The target is a macro domain-containing protein from Alkalicoccus.

Target sequence: MELVVNGVTLEIVRGDITRQPGLDCIVSSANAQLKKGEGVSGDVHRAAGPTLDEAARRYAPVRPGEVRITEGYHLPNDYIIHCRGPAYGKDYPADVLLFACYRNIFSLAEKYRLESIAIPAIATGGCGYPMQEAAEVALQVFKTESKEFNYLKNVRFVLYSVRELVLFKTALHVLDAEKELT

Starting minibinder sequence: MSDEFDDDLDPTNEEIREAVREARRKMRELYRKQYRDVEAALEQFVKSRARGGNGGDDYEELFARIEAIIDQFESEFDKFYDEFRKKIRRRRRR

Predicted structure:
Amino acid sequence: MELVVNGVTLEIVRGDITRQPGLDCIVSSANAQLKKGEGVSGDVHRAAGPTLDEAARRYAPVRPGEVRITEGYHLPNDYIIHCRGPAYGKDYPADVLLFACYRNIFSLAEKYRLESIAIPAIATGGCGYPMQEAAEVALQVFKTESKEFNYLKNVRFVLYSVRELVLFKTALHVLDAEKELT
Amino acid sequence: MSDEFDDDLDPTNEEIREAVREARRKMRELYRKQYRDVEAALEQFVKSRARGGNGGDDYEELFARIEAIIDQFESEFDKFYDEFRKKIRRRRRR
Repeated sequence: MELVVNGVTLEIVRGDITRQPGLDCIVSSANAQLKKGEGVSGDVHRAAGPTLDEAARRYAPVRPGEVRITEGYHLPNDYIIHCRGPAYGKDYPADVLLFACYRNIFSLAEKYRLESIAIPAIATGGCGYPMQEAAEVALQVFKTESKEFNYLKNVRFVLYSVRELVLFKTALHVLDAEKELT
Repeated sequence: MSDEFDDDLDPTNEEIREAVREARRKMRELYRKQYRDVEAALEQFVKSRARGGNGGDDYEELFARIEAIIDQFESEFDKFYDEFRKKIRRRRRR
């Protein structure tokens, strides 16, 4: 079941980040050069088409924690927010940088007055960020930042693997229990 | 904004907007079912651990149940998404 946090509908699902019709925006993982990579980045660039590949290059380089926004091109979404997550064990401090990823995603979405967004698990694939810790950061930032949302009404975490799904749902149960403790 | 920017009267644009609204409603319905079914599997898993079940075997069975839920979701999702893509294809040239 979806949860409402600070008036924002939070969804945690397993699905395909490139196949999210009806949402204003999706988030893609990004490398420094905003090139088609592996995993989420490759899927997003392929689905958006070659115009994205050309347009994104001018926004490079992207540092860990930073975000960029482009049109969605051939995706069923109006916008893509590109986010470079920290490489665990190489980009320091990784928890601060991952926190910045999610905060900057939400801040940029609010700047563009987006009402809905789909977000993959940042940094848990090739970047190696431990999944449980990454899920906790994502939901903690969401809880904190959603207090200030003026436009976002729907945040959907769209997870690649069942393991990520289970870990995010576990982190959500902890977040829900903390509402009772204020 | 003048009448010259009133693309709301363009039948193609309105058809696309309607298709997107319908897709959002259908996607929400499909994801709510996925969520409910996964929550049920997790609840049963928690009950099993409280009774002192074997953690290794319990996790494997939990993941297998969730994979089955996802497979059922994907079957219905693919059918719906193919129909949605056809409705907006003229905008995207595919």

The structures and the effects on binding described here all come from computation, and none has been measured.

What happens when the binder's isoleucine 66 is changed to tyrosine and its tyrosine 81 to glycine? Both sit in helix 3, Ile66 against target Val162 and Tyr81 against target Arg19 and Pro21. Computed binding drops sharply, so the starting design remains the parent, the best design so far. The mutant cannot be placed reliably on the target. Glycine removes a broad ring and tends to weaken helices, while tyrosine may crowd Val162; either could be responsible.

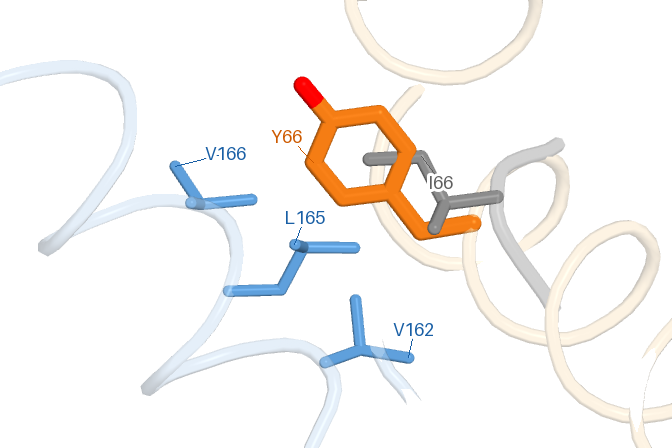
Isoleucine 66 to tyrosine, overlaid on the parent's pose near Val162, Leu165 and Val166, with the old side chain gray, the new one orange and target residues blue. The close-ups each come from a single predicted structure, whose polar contacts are dashed; the description keeps to bonds found in a majority of the models.

How does the binder respond to aspartate 10 to glutamate, in a loop, and leucine 30 to isoleucine, in helix 2? Neither original residue touches the target consistently. Predicted binding is about the same, and the parent is kept. The replacements also stay clear, though binder Glu67 gains a salt bridge to target Arg14. Conservative changes outside the interface probably have little to act on.

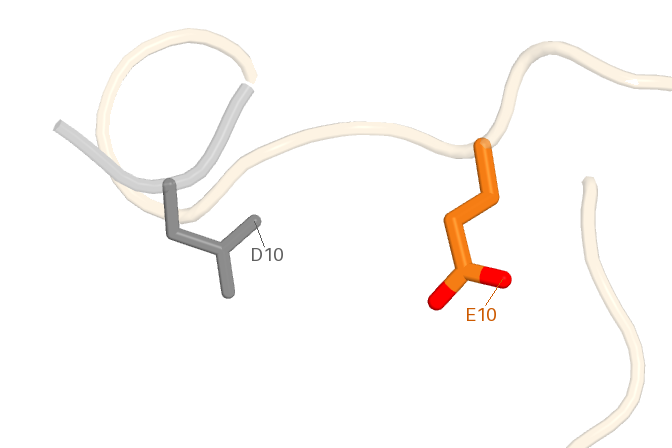
Aspartate 10 to glutamate, with the parent overlaid on the mutant's pose and no target residue close enough to draw.

What about arginine 24 to tyrosine with glutamate 74 to leucine? Arg24, in helix 2, lies against target Gly22 and hydrogen-bonds to its backbone and to Asn154. Glu74, in helix 3, forms a salt bridge with target Arg14. The pair is predicted to impair binding severely and is discarded. No dependable pose emerges. Leucine cannot pair with a charge, and a rigid tyrosine may not reproduce arginine's hydrogen bonds, but the two effects cannot be separated.

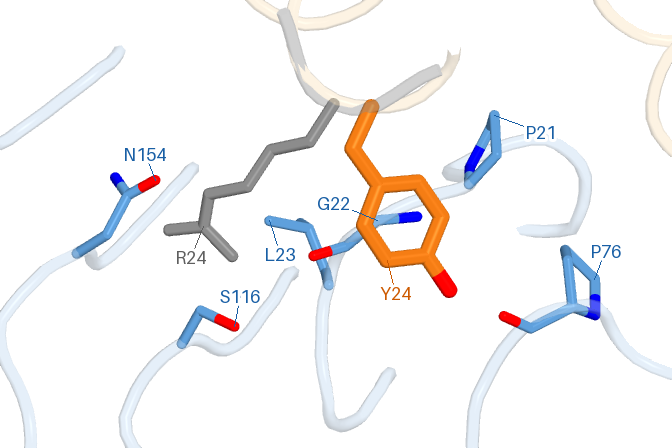
Arginine 24 to tyrosine, overlaid on the parent's pose near target Pro21, Gly22, Leu23 and Asn154.

Suppose helix 2 receives methionine 27 to glutamine and tyrosine 35 to asparagine? Met27 rests on target Pro21, while Tyr35 rests on target Met1 and hydrogen-bonds to its backbone. Computed binding goes up greatly, and this mutant becomes the parent. Gln27 lies against target Gln20 and hydrogen-bonds to Arg156 and the Arg19 backbone. Asn35 keeps the Met1 contacts and adds a hydrogen bond to target Lys169. Amides can both donate and accept hydrogen bonds, which probably suits these polar surroundings, although neither mutation can be credited alone.

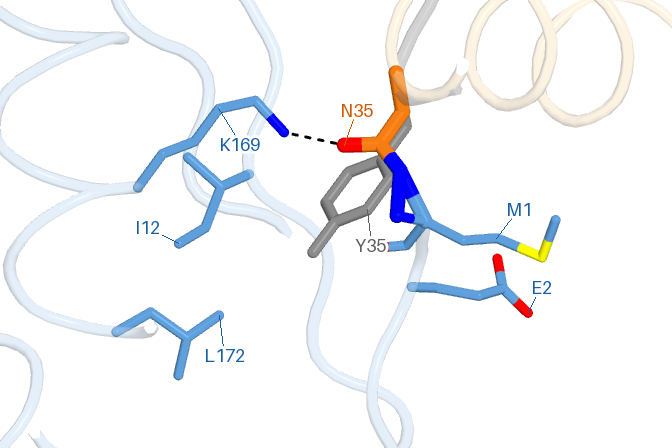
Tyrosine 35 to asparagine, with target Met1, Glu2 and Lys169.

Where do arginine 32 to tyrosine and phenylalanine 63 to glutamate lead? Arg32, in helix 2, pairs with target Glu2, and Phe63, in helix 3, covers target Val162, Arg163 and Val166. Expected affinity hardly moves, so neither mutation is adopted. Tyr32 makes no lasting contact. Glu63 leaves Val166 but still touches Val162 and Arg163, forming a salt bridge with the latter. The new charge pair may offset the losses, or the lost contacts may matter little.

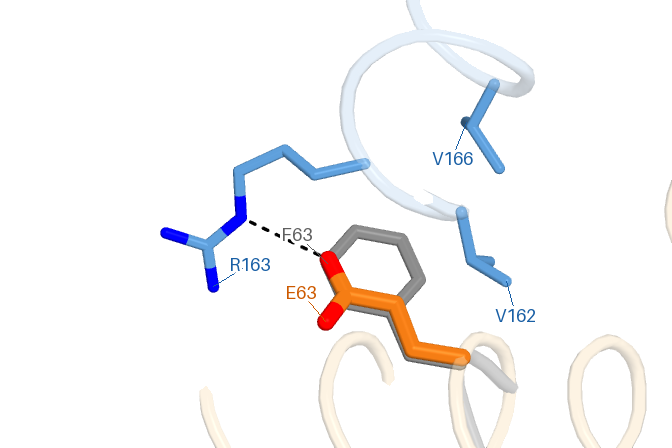
Phenylalanine 63 to glutamate, beside target Val162, Arg163 and Val166.

What follows from tyrosine 31 to leucine and asparagine 35 to aspartate? Tyr31, in helix 2, lies against target Val13 and Arg156 and hydrogen-bonds to Gln20, while Asn35 links target Met1 and Lys169. Predicted binding holds level, and the parent stays. Leu31 keeps only the Val13 contact. Asp35 preserves the Met1 contacts and makes a salt bridge with Lys169. Nonpolar contact may be enough at 31, unless the aspartate is compensating for a loss there.

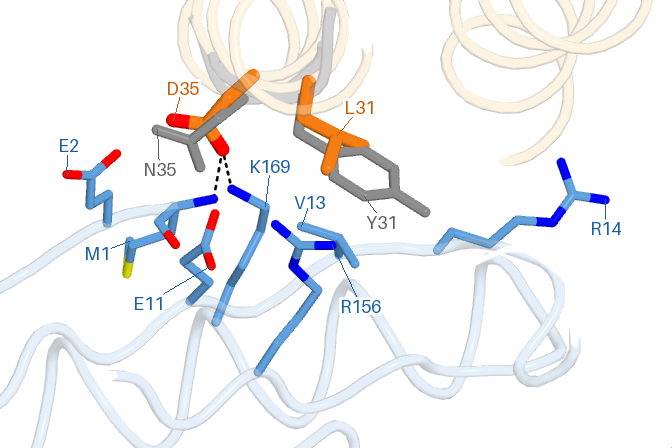
Asparagine 35 to aspartate and tyrosine 31 to leucine, with target Met1, Val13, Arg156 and Lys169.

How does a mutant with glutamine 34 to lysine and asparagine 35 to glutamine fare? Gln34, in helix 2, hydrogen-bonds to the backbone of target Arg14, next to Asn35 with its bonds to target Met1 and Lys169. These mutations are expected to reduce affinity greatly and are dropped. Lys34 only grazes Arg14, whose like charge may repel it. The longer Gln35 bonds to the backbone of target Met1 and Glu2 but misses Lys169. Binder Val38 also loses contact with Lys169, and binder Glu39 its bond to target His173, suggesting that this stretch sits less snugly.

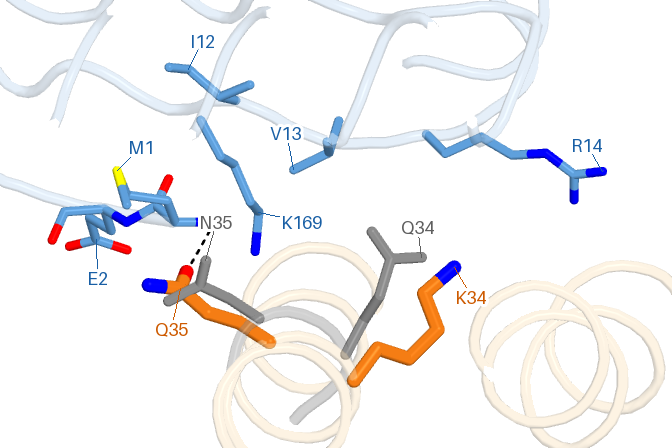
Asparagine 35 to glutamine and glutamine 34 to lysine, with target Met1, Glu2, Arg14 and Lys169.

What is the effect of tyrosine 31 to arginine plus tyrosine 81 to glutamine? The first ring contacts target Val13, Gln20 and Arg156, and the second covers target Arg19 and Pro21. Computed binding falls steeply, leaving the parent in place. The mutant's position on the target is uncertain. Arginine would bring positive charge close to Arg156, and glutamine offers Pro21 less nonpolar surface than a ring does, so both mutations are plausible causes.

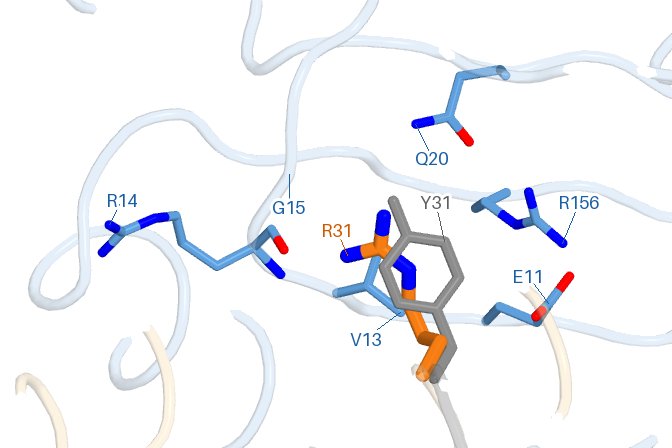
Tyrosine 31 to arginine, overlaid on the parent's pose near target Val13, Arg14, Gln20 and Arg156.

And if helix 3 takes phenylalanine 63 to leucine and tyrosine 81 to tryptophan? Phe63 touches target Val162, Arg163 and Val166, and Tyr81 touches target Arg19 and Pro21. The combination is predicted to improve binding and is carried forward as the new parent. Leu63 gives up Val162, while Trp81 keeps the tyrosine's partners and extends to target Pro76. Binder Phe80 also settles against Pro21, although binder Glu67 and Glu74 lose their salt bridges to target Arg14. Wider coverage of the prolines is a likely benefit, but this mutant alone cannot show it.

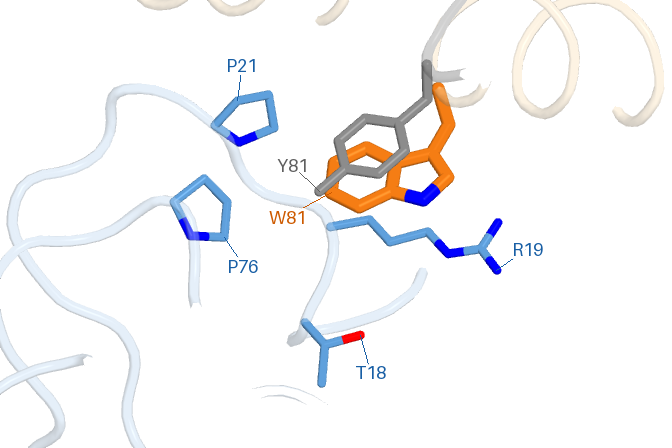
Tyrosine 81 to tryptophan, with target Thr18, Arg19, Pro21 and Pro76.

What comes of glutamate 39 to aspartate and aspartate 71 to asparagine? Glu39, in helix 2, touches target Met1, pairs with Lys169 and hydrogen-bonds to His173. Asp71, in helix 3, has no regular partner on the target. Computed binding is essentially unchanged, and the parent is retained. The shorter Asp39 keeps Met1 and the salt bridge but loses His173, and Asn71 stays out of contact. The His173 bond therefore seems dispensable.

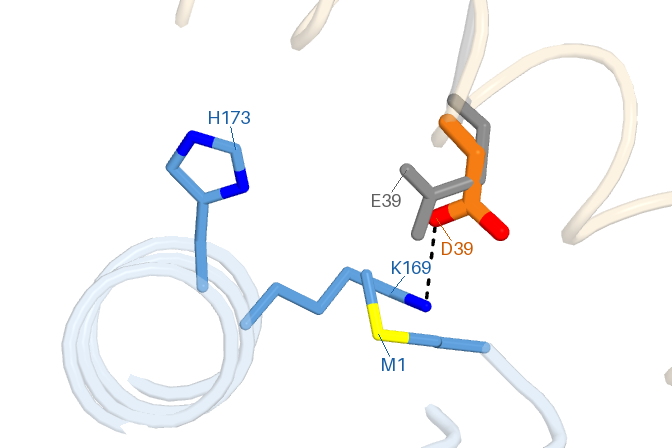
Glutamate 39 to aspartate, with target Met1, Lys169 and His173.

How do asparagine 35 to leucine and leucine 62 to isoleucine affect the design? Asn35 rests on target Met1 and hydrogen-bonds to Lys169, whereas Leu62, in helix 3, just brushes target Val166. Predicted affinity is much lower, so the mutant is set aside. It has no trustworthy pose. Leucine is close to asparagine in size, but its side chain cannot hydrogen-bond, which may be costly beside a lysine. Isoleucine's branching could also disturb the packing of helix 3.

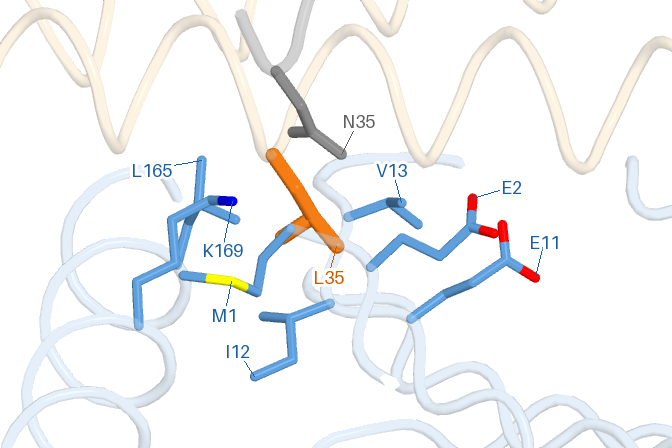
Asparagine 35 to leucine, overlaid on the parent's pose near target Met1, Glu2 and Lys169.

What happens with glutamate 76 to alanine and arginine 93 to glutamate? Both are in binder helix 3, without persistent target contacts. The mutations leave computed binding much as it was and are not kept. Neither new residue engages the target, which probably explains why removing one charge and reversing another matters so little.

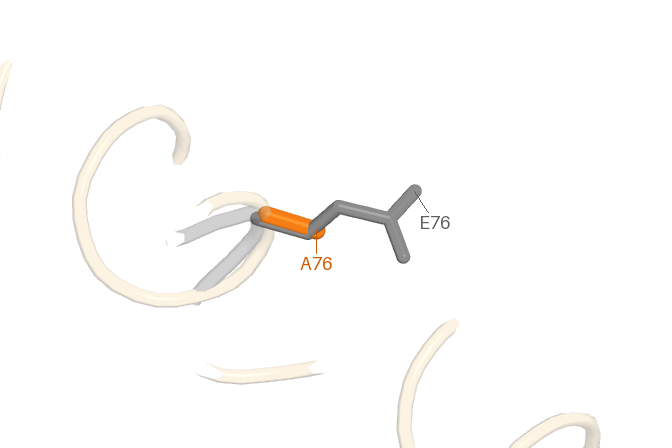
Glutamate 76 to alanine, with no target residue near enough to show.

What about glutamate 22 to arginine together with isoleucine 66 to valine? Glu22, in helix 2, makes no stable target contact, and Ile66 leans on target Val162. No real change in affinity is expected, and the parent stands. Arg22 remains out of contact, while Val66 touches target Val162 and Val166. A compact aliphatic side chain appears sufficient for this hydrophobic patch.

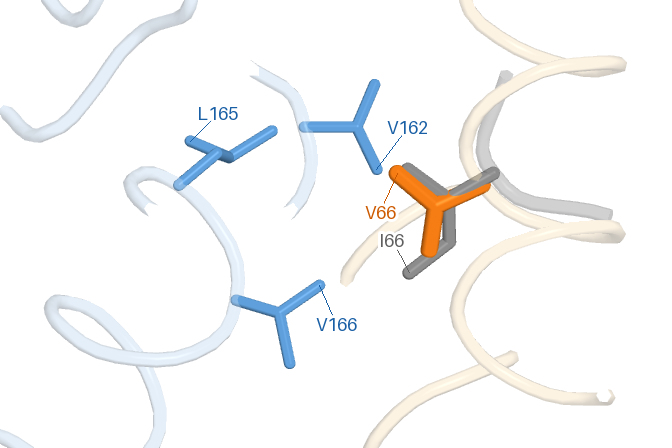
Isoleucine 66 to valine, beside target Val162, Leu165 and Val166.

How does the binder handle glutamine 27 to threonine and tyrosine 31 to glutamine? Gln27 hydrogen-bonds to target Arg156 and the Arg19 backbone and touches Gln20. Tyr31, one turn along, contacts target Val13, Gln20 and Arg156. A large drop in binding is predicted, and both mutations are left behind. No convincing pose is found. Threonine is probably too short to make Gln27's bonds, and glutamine may cover Val13 less well than tyrosine or leucine does.

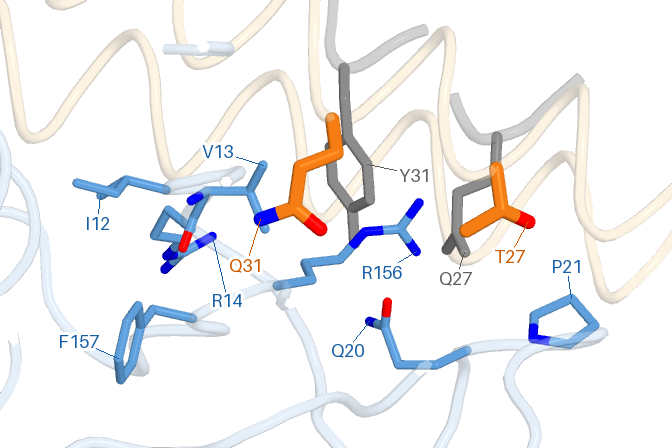
Tyrosine 31 to glutamine and glutamine 27 to threonine, overlaid on the parent's pose near target Val13, Gln20 and Arg156.

What results from methionine 1 to glutamine and leucine 63 to phenylalanine? The binder's own Met1 lies in a loop with no steady hold on the target, and Leu63 touches target Arg163 and Val166. Computed binding stays about even, so the parent is unchanged. Gln1 remains uninvolved, and Phe63 regains target Val162. Since restoring phenylalanine makes little difference, the earlier gain probably came mainly from Trp81.

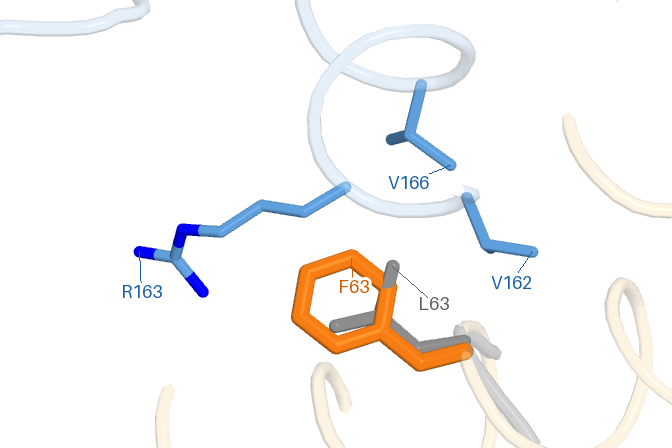
Leucine 63 to phenylalanine, beside target Val162, Arg163 and Val166.

The best design overall carries methionine 27 to glutamine, tyrosine 35 to asparagine, phenylalanine 63 to leucine and tyrosine 81 to tryptophan. It has a confidently modelled interface and is predicted to bind far better than the starting design.

Final sequence: MSDEFDDDLDPTNEEIREAVREARRKQRELYRKQNRDVEAALEQFVKSRARGGNGGDDYEELLARIEAIIDQFESEFDKFWDEFRKKIRRRRRR

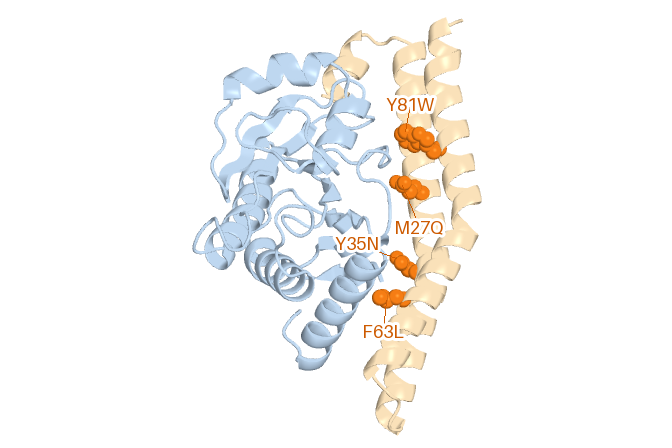
The final complex, with the target pale blue, the binder pale orange and the side chains that differ from the start as orange spheres.

The predictions favor a binder whose helix 2 supplies well-placed polar groups: glutamine at 27 for target Arg156 and the Arg19 backbone, and a short asparagine or aspartate at 35 between target Met1 and Lys169. They also favor tyrosine or leucine at 31 over target Val13, an acid at 39 for Lys169, and keeping Arg24 by target Gly22 and Asn154. In helix 3, they favor a large aromatic at 81, preferably tryptophan, joining Phe80 and Phe84 around target Pro21 and Pro76. Isoleucine or valine suits 66 against target Val162, while 63 accepts phenylalanine, leucine or glutamate.

The mutations to avoid were all tested in pairs, so individual blame is uncertain. They include glycine or glutamine at 81, arginine or glutamine at 31, glutamine or leucine at 35, threonine at 27, lysine at 34, and tyrosine at 24 or 66.